Student: The target is the head-tail adaptor protein from Paenibacillus: MWKPGVQQFSTQIRVQHRQETKVNGAPDISYVDADIPLGLCNWKGRGGSESVTAGTVVVADTAELTMWYRPDITEKTRMLLHDDVKLPYEVTNVENVEMRNQFMIVKVKRVVNG

The starting antibody Fv is: VH: QVQLQESGPGLVKPSETLSLTCTVSGFSVSRNEWHWVRQAPGKGLEWLGVIFYSQNTLYNTPFTSRLTISVDTSKNQFSLKLSSVTAADTAVYYCARAGKGALAHWGQGTLVTVSS VL: EIVLTQSPDFQSVTPKEKVTITCRASQSIGKYLHWYQQKPDQSPKLLIKHASTLESGIPSRFSGSGSGTDFTLTINSLEAEDAATYYCQQNLRLLQTFGQGTKLEIK

Co-folded model of the target and the binder:
């Protein structure tokens, strides 16, 4: 039975879900706070992955979050690190650990131009 | 229709543990955000802590060593235990439910007096 | 810790007049501020959420404004039933805090 070190759930996040709306008749994607908008996780930064597009190096900042299970987190979710709107991370993968609805591992990504 | 109701002893002796229960109807305690807030006589509101998804708890800093918030899903209740009480813990205690961070639903409150 | 400071602490008010209560945060909290009304011997009641959104069932004479650090609750035409204590609350951070309260009394 896998159990994380829950005392390391010390990183604050704000959880937001993607919502598609219309602006002047065109689709627009926005994010709204989850019904339970705040959370704590163990945030492990994994560093950037690099790619080259048109001669420009593009770096993605990625992280792996370990946290208590909550069923509303999906690939349509984003996390604001330390509640900072300038640090949005989009969810790329969600794992319900051993399918037990106790803990989850969430992979997130933010593209960093640089 | 949402109802929250606090229950428990109205009188607690110093150094003992204050124990209160909030009975909830209209929502499941396992999937909502549940708060305890207190108000000393003639004073303002003081946030004590929260439990959500039954296992996630966070307590206000002065209470981290004395406060426990827990859930009983079979009775649809959540509870508060505050150990080592003094006269300073005399207050009206409220349970409340938050949605998107705003405390939209409150119990009626129960006065707990800490006295010999 | 985010400290919320309300002004004034107390105000004696006349019915039909416009009343303004302020809440100042010690650091930016965006729109994550909520207003509550508490009448004597009653539980608090949510009035305004997310700085400016009126809660369902609350009279339209109540409004809220502001963002960042400075927030205002306005009662445009005060009624006698509005005599109460008003609190602001923030939920930007997991450790939530209330302002100290503003008591309104009828002259």
């Amino acid at each position: 039975m896998w159990k994380p070190g829950v005392q390391q759930f010390s990183t604050q996040i704000r959880v937001q879900h993607r919502q598609e709306t219309k602006v002047n008749g065109a689709p627009d994607i926005s994010y709204v706070d989850a019904d339970i908008p705040l959370g704590l996780c163990n945030w492990k930064g994994r560093g950037g992955s690099e790619s080259v597009t048109a001669g420009t190096v593009v770096v993605a900042d990625t992280a792996e979050l370990t946290m208590w299970y909550r069923p509303d987190i999906t690939e349509k979710t984003r996390m604001l690190l330390h509640d900072d709107v300038k640090l949005p991370y989009e969810v790329t993968n969600v794992e319900n650990v051993e399918m037990r609805n106790q803990f989850m591992i969430v992979k997130v990504k933010r593209v960093v131009n640089g | 229709q949402v109802q929250l109701q606090e229950s428990g002893p109205g009188l607690v002796k110093p150094s003992e543990t204050l124990s209160l229960t909030c009975t909830v109807s209209g929502f499941s305690v396992s999937r909502n955000e549940w708060h305890w807030v207190r108000q000393a006589p003639g004073k303002g509101l003081e946030w004590l802590g929260v439990i959500f998804y039954s296992q996630n708890t966070l307590y206000n800093t002065p209470f981290t060593s004395r406060l426990t918030i827990s859930v009983d899903t079979s009775k649809n209740q959540f509870s508060l235990k505050l150990s080592s009480v003094t006269a300073a813990d005399t207050a009206v205690y409220y349970c409340a439910r938050a949605g998107k961070g705003a405390l939209a639903h409150w119990g009626q409150g129960t006065l707990v007096t800490v006295s010999s | 810790e985010i400290v919320l400071t309300q002004s004034p602490d107390f105000q004696s008010v006349t019915p039909k007049e416009k009343v303004t209560i302020t809440c100042r945060a010690s650091q930016s909290i965006g729109k994550y501020l909520h207003w509550y009304q508490q009448k004597p011997d009653q539980s608090p009641k949510l009035l305004i959420k997310h700085a400016s959104t009126l809660e369902s069932g609350i009279p339209s004479r109540f409004s809220g404004s502001g963002s960042g650090t400075d927030f205002t609750l306005t009662i445009n035409s005060l009624e006698a039933e509005d005599a109460a204590t008003y609190y602001c609350q923030q939920n930007l951070r997991l450790l939530q805090t209330f302002g100290q309260g503003t008591k309104l009394e009828i002259k």

All structures and outcomes here are computed predictions, not experimental measurements.

The first round puts valine in place of L:Tyr32 and isoleucine in place of L:Leu92, numbering sequentially, with H: and L: for the heavy and light chains and no prefix for the target. The CDR-L1 tyrosine contacts Arg14 and hydrogen-bonds to Asp33; the CDR-L3 leucine touches Asp83, and its backbone bonds to Arg14. Does this variant retain less predicted affinity than the parent sequence, our best design so far?

Tutor: Yes, far less, and it has no reliable docking position. Valine cannot reproduce the tyrosine's ring or hydroxyl, but either mutation could be responsible.

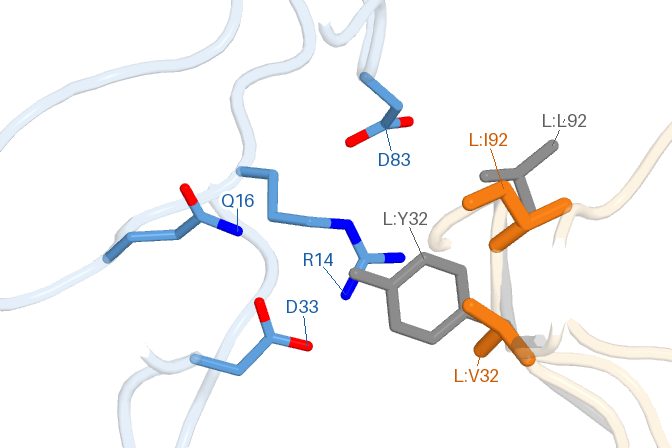
Valine at L:32 and isoleucine at L:92 are overlaid on the parent pose near Arg14, Asp33 and Asp83, with old side chains gray, new ones orange and target residues blue. Here and below, any dashes link polar atoms that lie close in one sampled model; a bond that most other predictions lack is treated as absent in the text.

Student: H:Asn56, in CDR-H2, rests against Trp68. What is your best estimate of whether glutamine in its place strengthens, weakens or preserves binding?

Tutor: Weakens, by this estimate. Glutamine still meets Trp68, joined by H:Ser54, but H:Tyr53 trades Pro71 and its Asp72 hydrogen bond for Tyr69, and H:Glu33 leaves Ile36. The longer side chain may displace the loop.

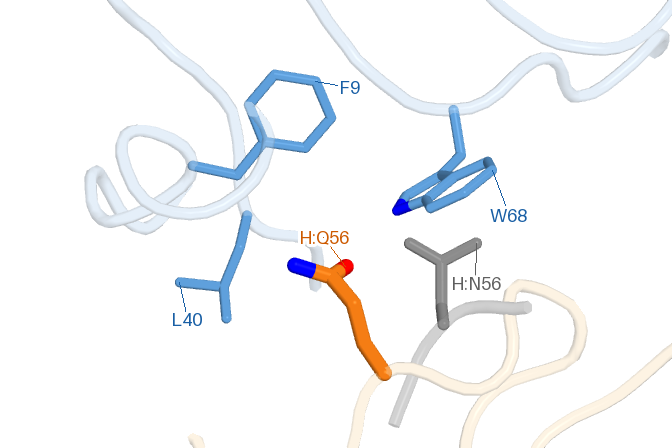
Glutamine replaces H:Asn56 near Phe9, Leu40 and Trp68.

Student: H:Leu58, also in CDR-H2, grazes Leu40. Compare tyrosine in its place with the parent sequence: which is predicted to bind more tightly?

Tutor: Neither; they look equivalent, so leucine stays. Tyrosine makes fuller contact with Leu40, perhaps offset by H:Tyr53 losing its Asp72 hydrogen bond and H:Gln55 leaving Trp68.

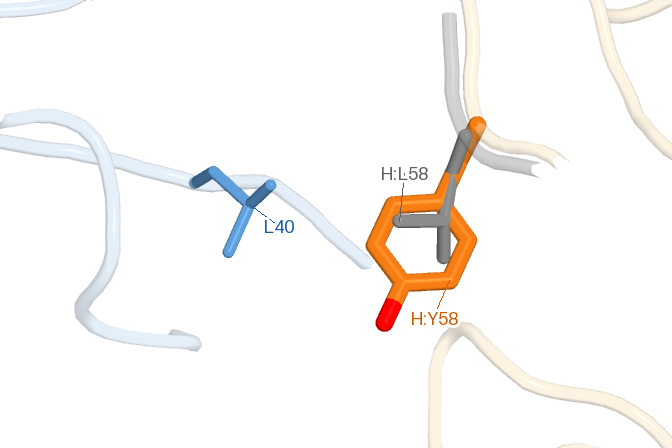
Tyrosine replaces H:Leu58 beside Leu40.

Student: L:Leu94, in CDR-L3, lies against Gln12, Leu38, Gly39 and Leu40. Does serine in its place leave less predicted affinity?

Tutor: Yes, much less, with no convincing complex. Serine is probably too small and polar to cover this largely hydrophobic patch.

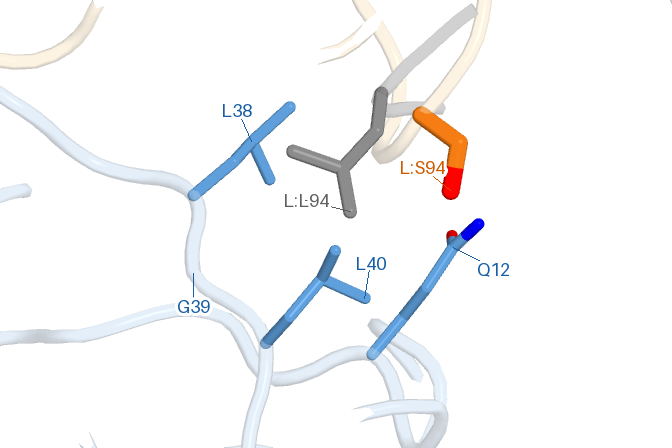
Serine at L:94 is overlaid on the parent pose near Gln12, Leu38, Gly39 and Leu40.

Student: H:Gln55, in CDR-H2, contacts Trp68. Would you expect arginine in its place to strengthen, weaken or preserve binding?

Tutor: Weaken it greatly, by this estimate. The antibody's placement becomes uncertain, so contacts offer no explanation, though the extra length or charge may fit poorly here.

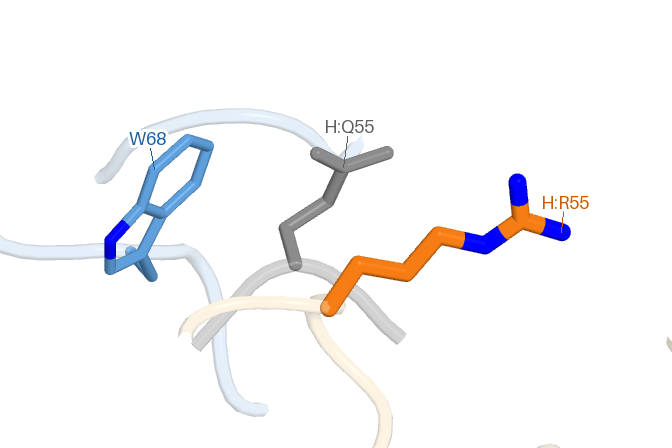
Arginine replaces H:Gln55 near Trp68.

Student: Next come proline in place of H:Gly101, which skims Asp35 and Pro37 from CDR-H3, and tryptophan in place of L:Tyr32, the partner of Arg14 and Asp33. Which should bind more tightly, variant or parent?

Tutor: The parent sequence, by a wide predicted margin. The variant finds no dependable orientation. Proline restricts the backbone and tryptophan lacks tyrosine's hydroxyl; either could matter.

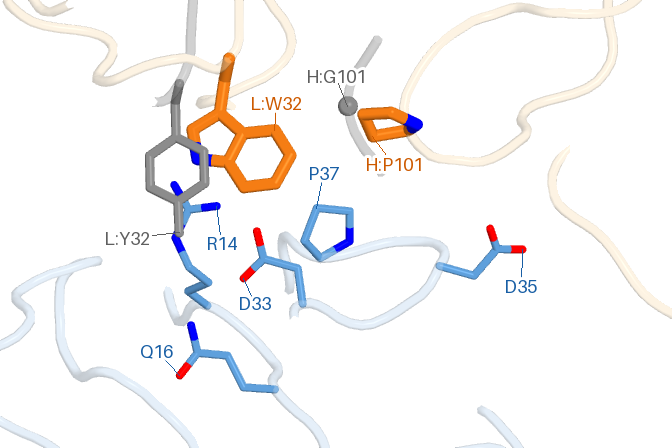
Proline at H:101 and tryptophan at L:32 appear with Arg14, Asp33, Asp35 and Pro37.

Student: Take aspartate in place of both H:Arg31, which brushes Ile36 and Pro71 from CDR-H1, and H:Asn56, beside Trp68. Is less affinity predicted?

Tutor: Yes, far less, and the binding geometry is unresolved. Added negative charge may be unwelcome at a site rich in aspartates, though neither mutation is tested alone.

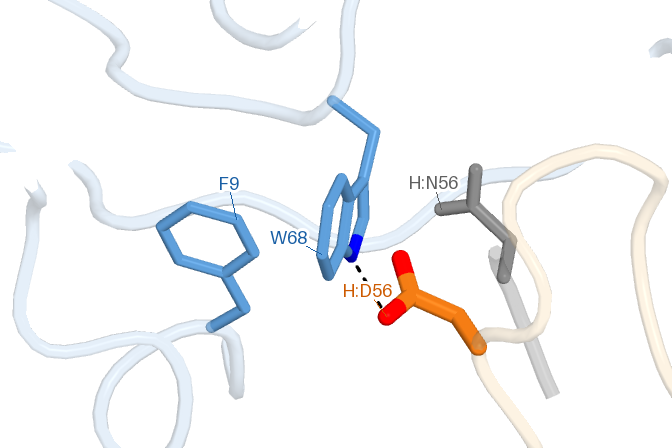
Aspartate replaces H:Asn56 near Phe9 and Trp68.

Student: H:Tyr53, in CDR-H2, sits against Ile36, Arg70 and Pro71 and hydrogen-bonds to Asp72. What is your estimate for tryptophan in its place?

Tutor: It sharply weakens predicted binding, leaving no trustworthy pose. The larger ring may be hard to accommodate in this particular parent sequence.

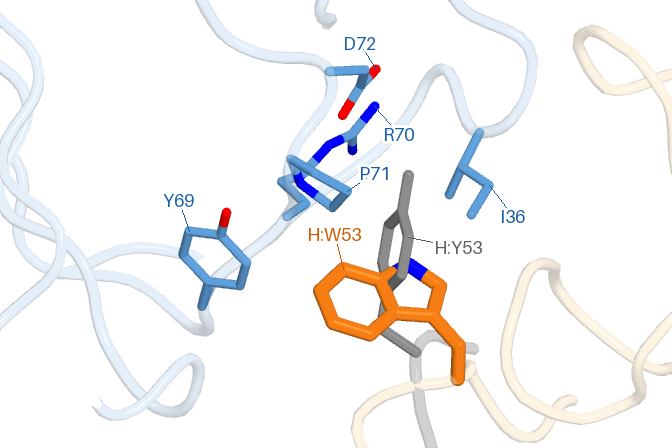
Tryptophan replaces H:Tyr53 near Ile36, Arg70, Pro71 and Asp72.

Student: Compare the parent with isoleucine in place of H:Arg31, that marginal neighbour of Ile36 and Pro71. Which is modelled to bind more tightly?

Tutor: The isoleucine variant, which becomes the parent sequence. Isoleucine only grazes Ile36, while H:Lys100 in CDR-H3 gains packing against Asp35 and H:Tyr53 loses its Asp72 hydrogen bond. These contacts do not clearly explain the gain, which may be indirect.

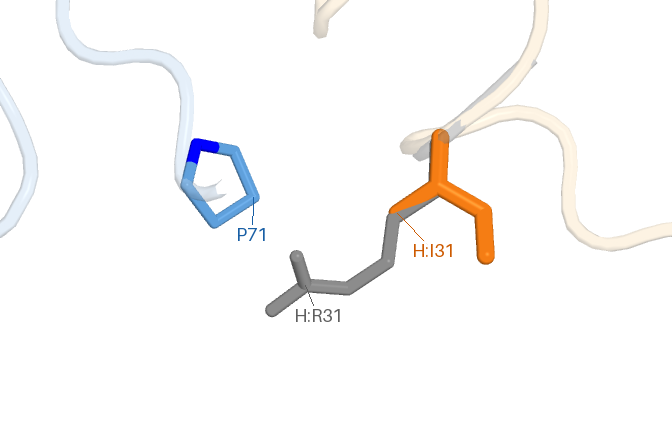
Isoleucine replaces H:Arg31 near Pro71.

Student: H:Gly101 now lightly touches Pro37. Does methionine in its place leave less predicted affinity than the new parent has?

Tutor: Yes, far less, with no well-defined complex. The loop may need glycine's flexibility, or lack room for a side chain.

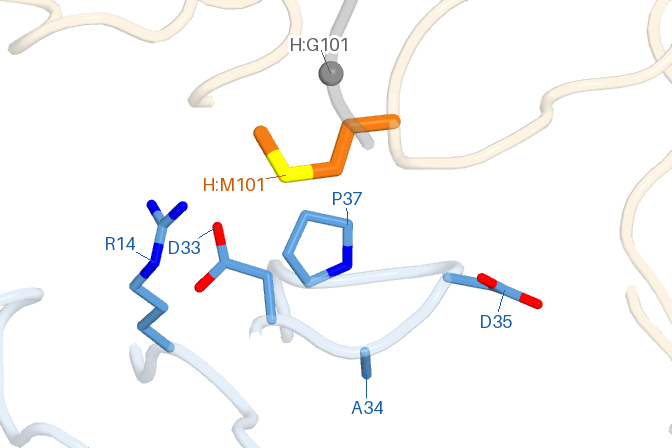
Methionine replaces H:Gly101 near Arg14, Asp33, Asp35 and Pro37.

Student: This round combines tyrosine in place of H:Leu58, which grazes Leu40, with leucine in place of L:Gln96, a CDR-L3 residue without consistent target contact. Is binding strengthened, weakened or preserved?

Tutor: Strengthened, by this estimate, and both mutations join the parent sequence. Tyrosine settles against Leu40 as L:Leu94 gives up that contact, while L:Leu96 makes no lasting contact with the target. Tyrosine alone looked neutral earlier, so the leucine may help by supporting the loops, but the parent has also changed since then.

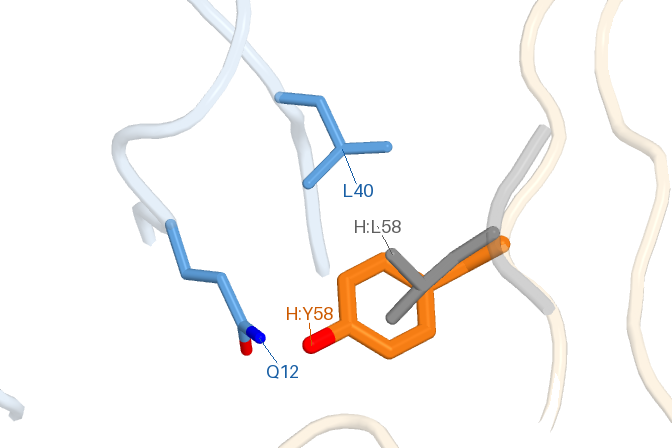
Tyrosine replaces H:Leu58 near Gln12 and Leu40.

Student: Now arginine returns in place of H:Ile31, which just reaches Ile36. Which is predicted to bind more tightly?

Tutor: Neither; they look equivalent, and isoleucine stays. Arginine touches Ile36 just as lightly. Isoleucine's earlier advantage apparently depends on the surrounding sequence.

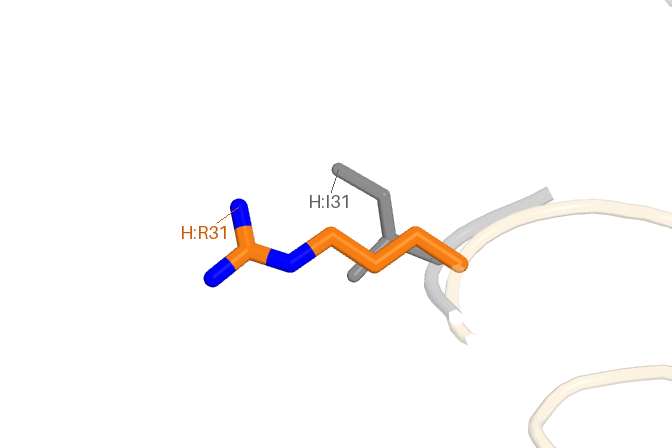
Arginine replaces H:Ile31, with no target residue close enough to draw.

Student: Consider isoleucine in place of H:Glu33, which contacts Ile36 from CDR-H1, and lysine in place of H:Tyr53, which meets Ile36, Arg70 and Pro71 and again bonds to Asp72 in this parent. Is less affinity expected?

Tutor: Yes, much less, and the variant cannot be placed reliably. Lysine could in principle pair with Asp72, but it lacks a ring's broad surface. Losing the glutamate may also contribute.

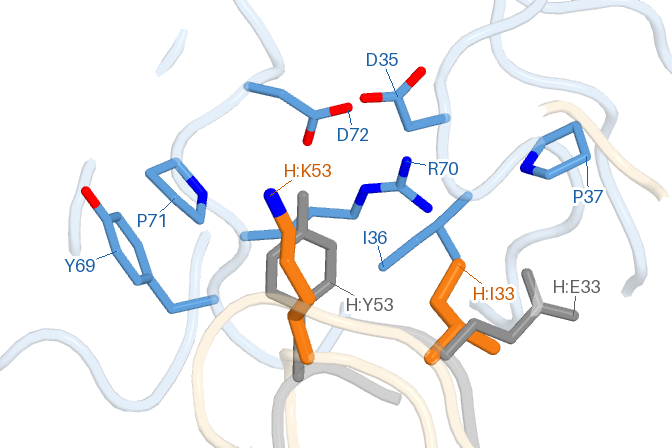
Isoleucine at H:33 and lysine at H:53 are overlaid on the parent pose near Ile36, Arg70, Pro71 and Asp72.

Student: What is your estimate for phenylalanine in place of H:Tyr53, starting from those same contacts?

Tutor: It preserves binding, by this estimate, and tyrosine stays. Phenylalanine lies against Ile36, Arg70, Pro71 and Asp72 without the hydrogen bond, suggesting that the ring matters more than the hydroxyl.

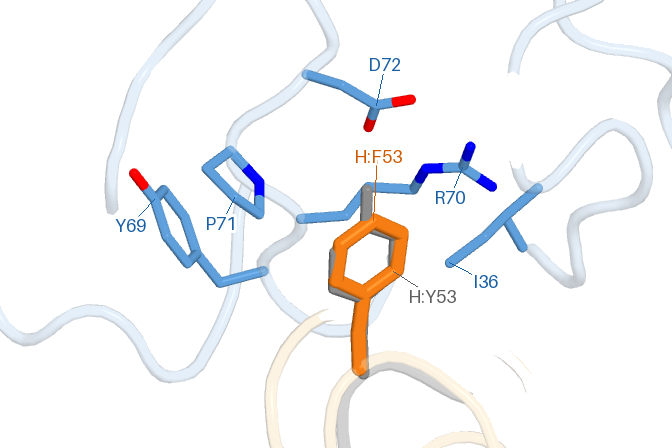
Phenylalanine replaces H:Tyr53 beside Ile36, Arg70, Pro71 and Asp72.

Student: Next are glutamine in place of H:Asn32, which brushes Ile36 from CDR-H1, and arginine in place of H:Asn56, against Trp68. Does variant or parent bind more tightly?

Tutor: The parent sequence is predicted to, by far. Glutamine skims Asp35 and Ile36, and arginine still meets Trp68, so the contacts do not explain the drop. A longer residue at H:56 also hurt earlier, but here the two effects cannot be separated.

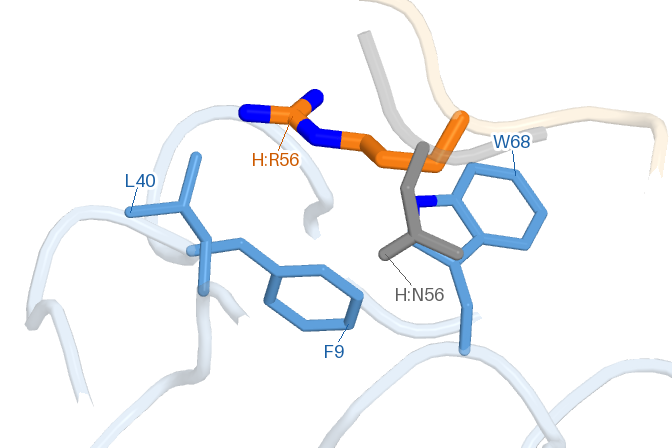
Arginine replaces H:Asn56 near Phe9, Leu40 and Trp68.

Student: H:Phe52, in CDR-H2, covers Ile36, Gly39 and Leu40. Does aspartate in its place leave less computed affinity?

Tutor: Yes, far less, and no credible docking emerges. A small charged group is probably a poor substitute for a ring on this hydrophobic surface.

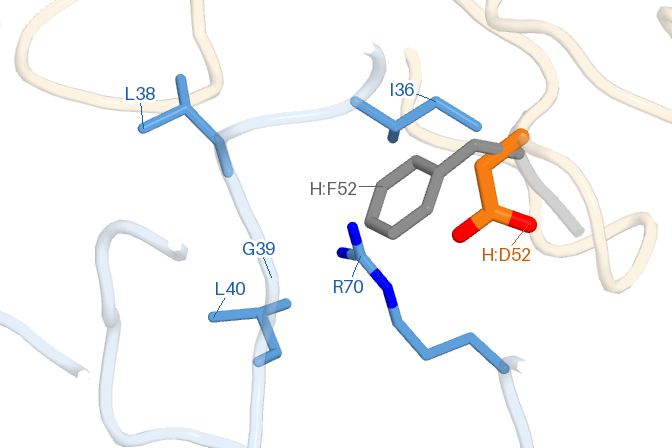
Aspartate replaces H:Phe52 near Ile36, Gly39 and Leu40.

Student: Would asparagine in place of L:Tyr32, which lies against Arg14 and Asp33 and bonds to the latter, strengthen, weaken or preserve binding?

Tutor: Weaken it, by this estimate. Asparagine hydrogen-bonds to Arg14, but that apparently cannot make up for the ring's packing and the Asp33 bond.

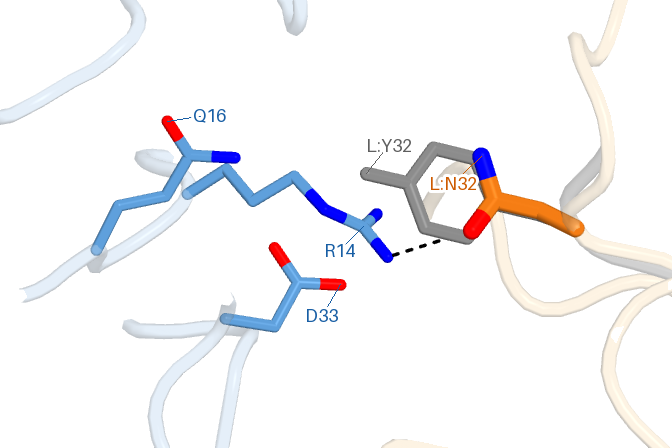
Asparagine replaces L:Tyr32 near Arg14, Gln16 and Asp33.

Student: Take leucine in place of H:Ile31, which grazes Ile36, and tryptophan in place of H:Tyr53, the partner of Ile36, Arg70, Pro71 and Asp72. Which is predicted to bind more tightly, variant or parent?

Tutor: Neither; they look equivalent, so the parent sequence stands. Leucine brushes Ile36, and tryptophan keeps the tyrosine's neighbours without its hydrogen bond. Tryptophan was very costly earlier, so H:Leu31 or the mutations adopted since may help accommodate it.

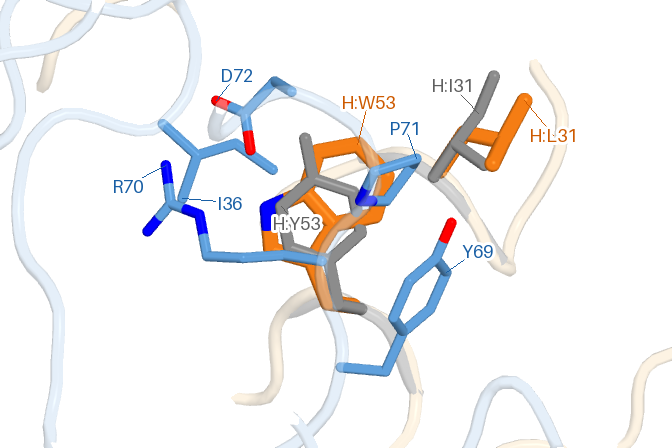
Leucine at H:31 and tryptophan at H:53 appear with Ile36, Arg70, Pro71 and Asp72.

Student: Which design is best overall?

Tutor: The one carrying H:Ile31, H:Tyr58 and L:Leu96, which has a confidently modelled interface and is predicted to bind far better than the start: VH: QVQLQESGPGLVKPSETLSLTCTVSGFSVSINEWHWVRQAPGKGLEWLGVIFYSQNTYYNTPFTSRLTISVDTSKNQFSLKLSSVTAADTAVYYCARAGKGALAHWGQGTLVTVSS VL: EIVLTQSPDFQSVTPKEKVTITCRASQSIGKYLHWYQQKPDQSPKLLIKHASTLESGIPSRFSGSGSGTDFTLTINSLEAEDAATYYCQQNLRLLLTFGQGTKLEIK

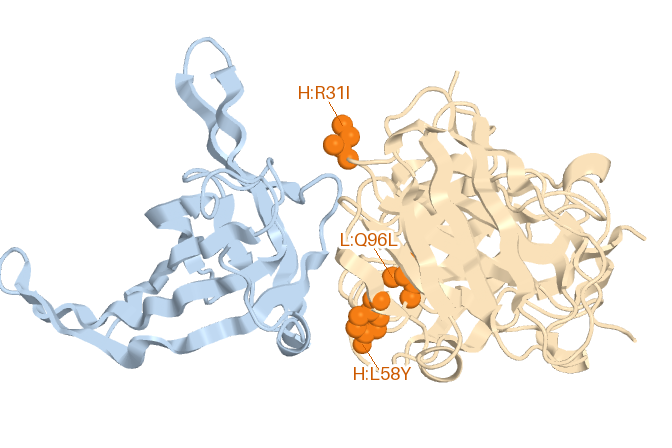
The final complex shows the target in pale blue, the binder in pale orange and the side chains that differ from the start as orange spheres.

Student: What does this target want from a binder?

Tutor: The predictions favor hydrophobic cover for Ile36, Leu38 and Leu40, supplied by H:Phe52, L:Leu94 and H:Tyr58, the last adopted together with L:Leu96. They favor an aromatic ring at H:53, where phenylalanine matches tyrosine but tryptophan depends on context, and tyrosine at L:32 against Arg14 and Asp33. Beside Trp68 they prefer the neutral amides H:Gln55 and H:Asn56, while H:31 is more permissive in the final sequence.

The modelled interface also uses H:Glu33 against Ile36, a salt bridge from L:Arg93 to Asp83, and hydrogen bonds from the antibody's backbone: H:Lys100 to Asp35, L:Asn91 and L:Leu92 to Arg14, and L:Leu94 to Gln12.

The predictions argue against small polar replacements at H:52, L:32 or L:94, longer side chains at H:55 or H:56, and bulk in place of H:Gly101.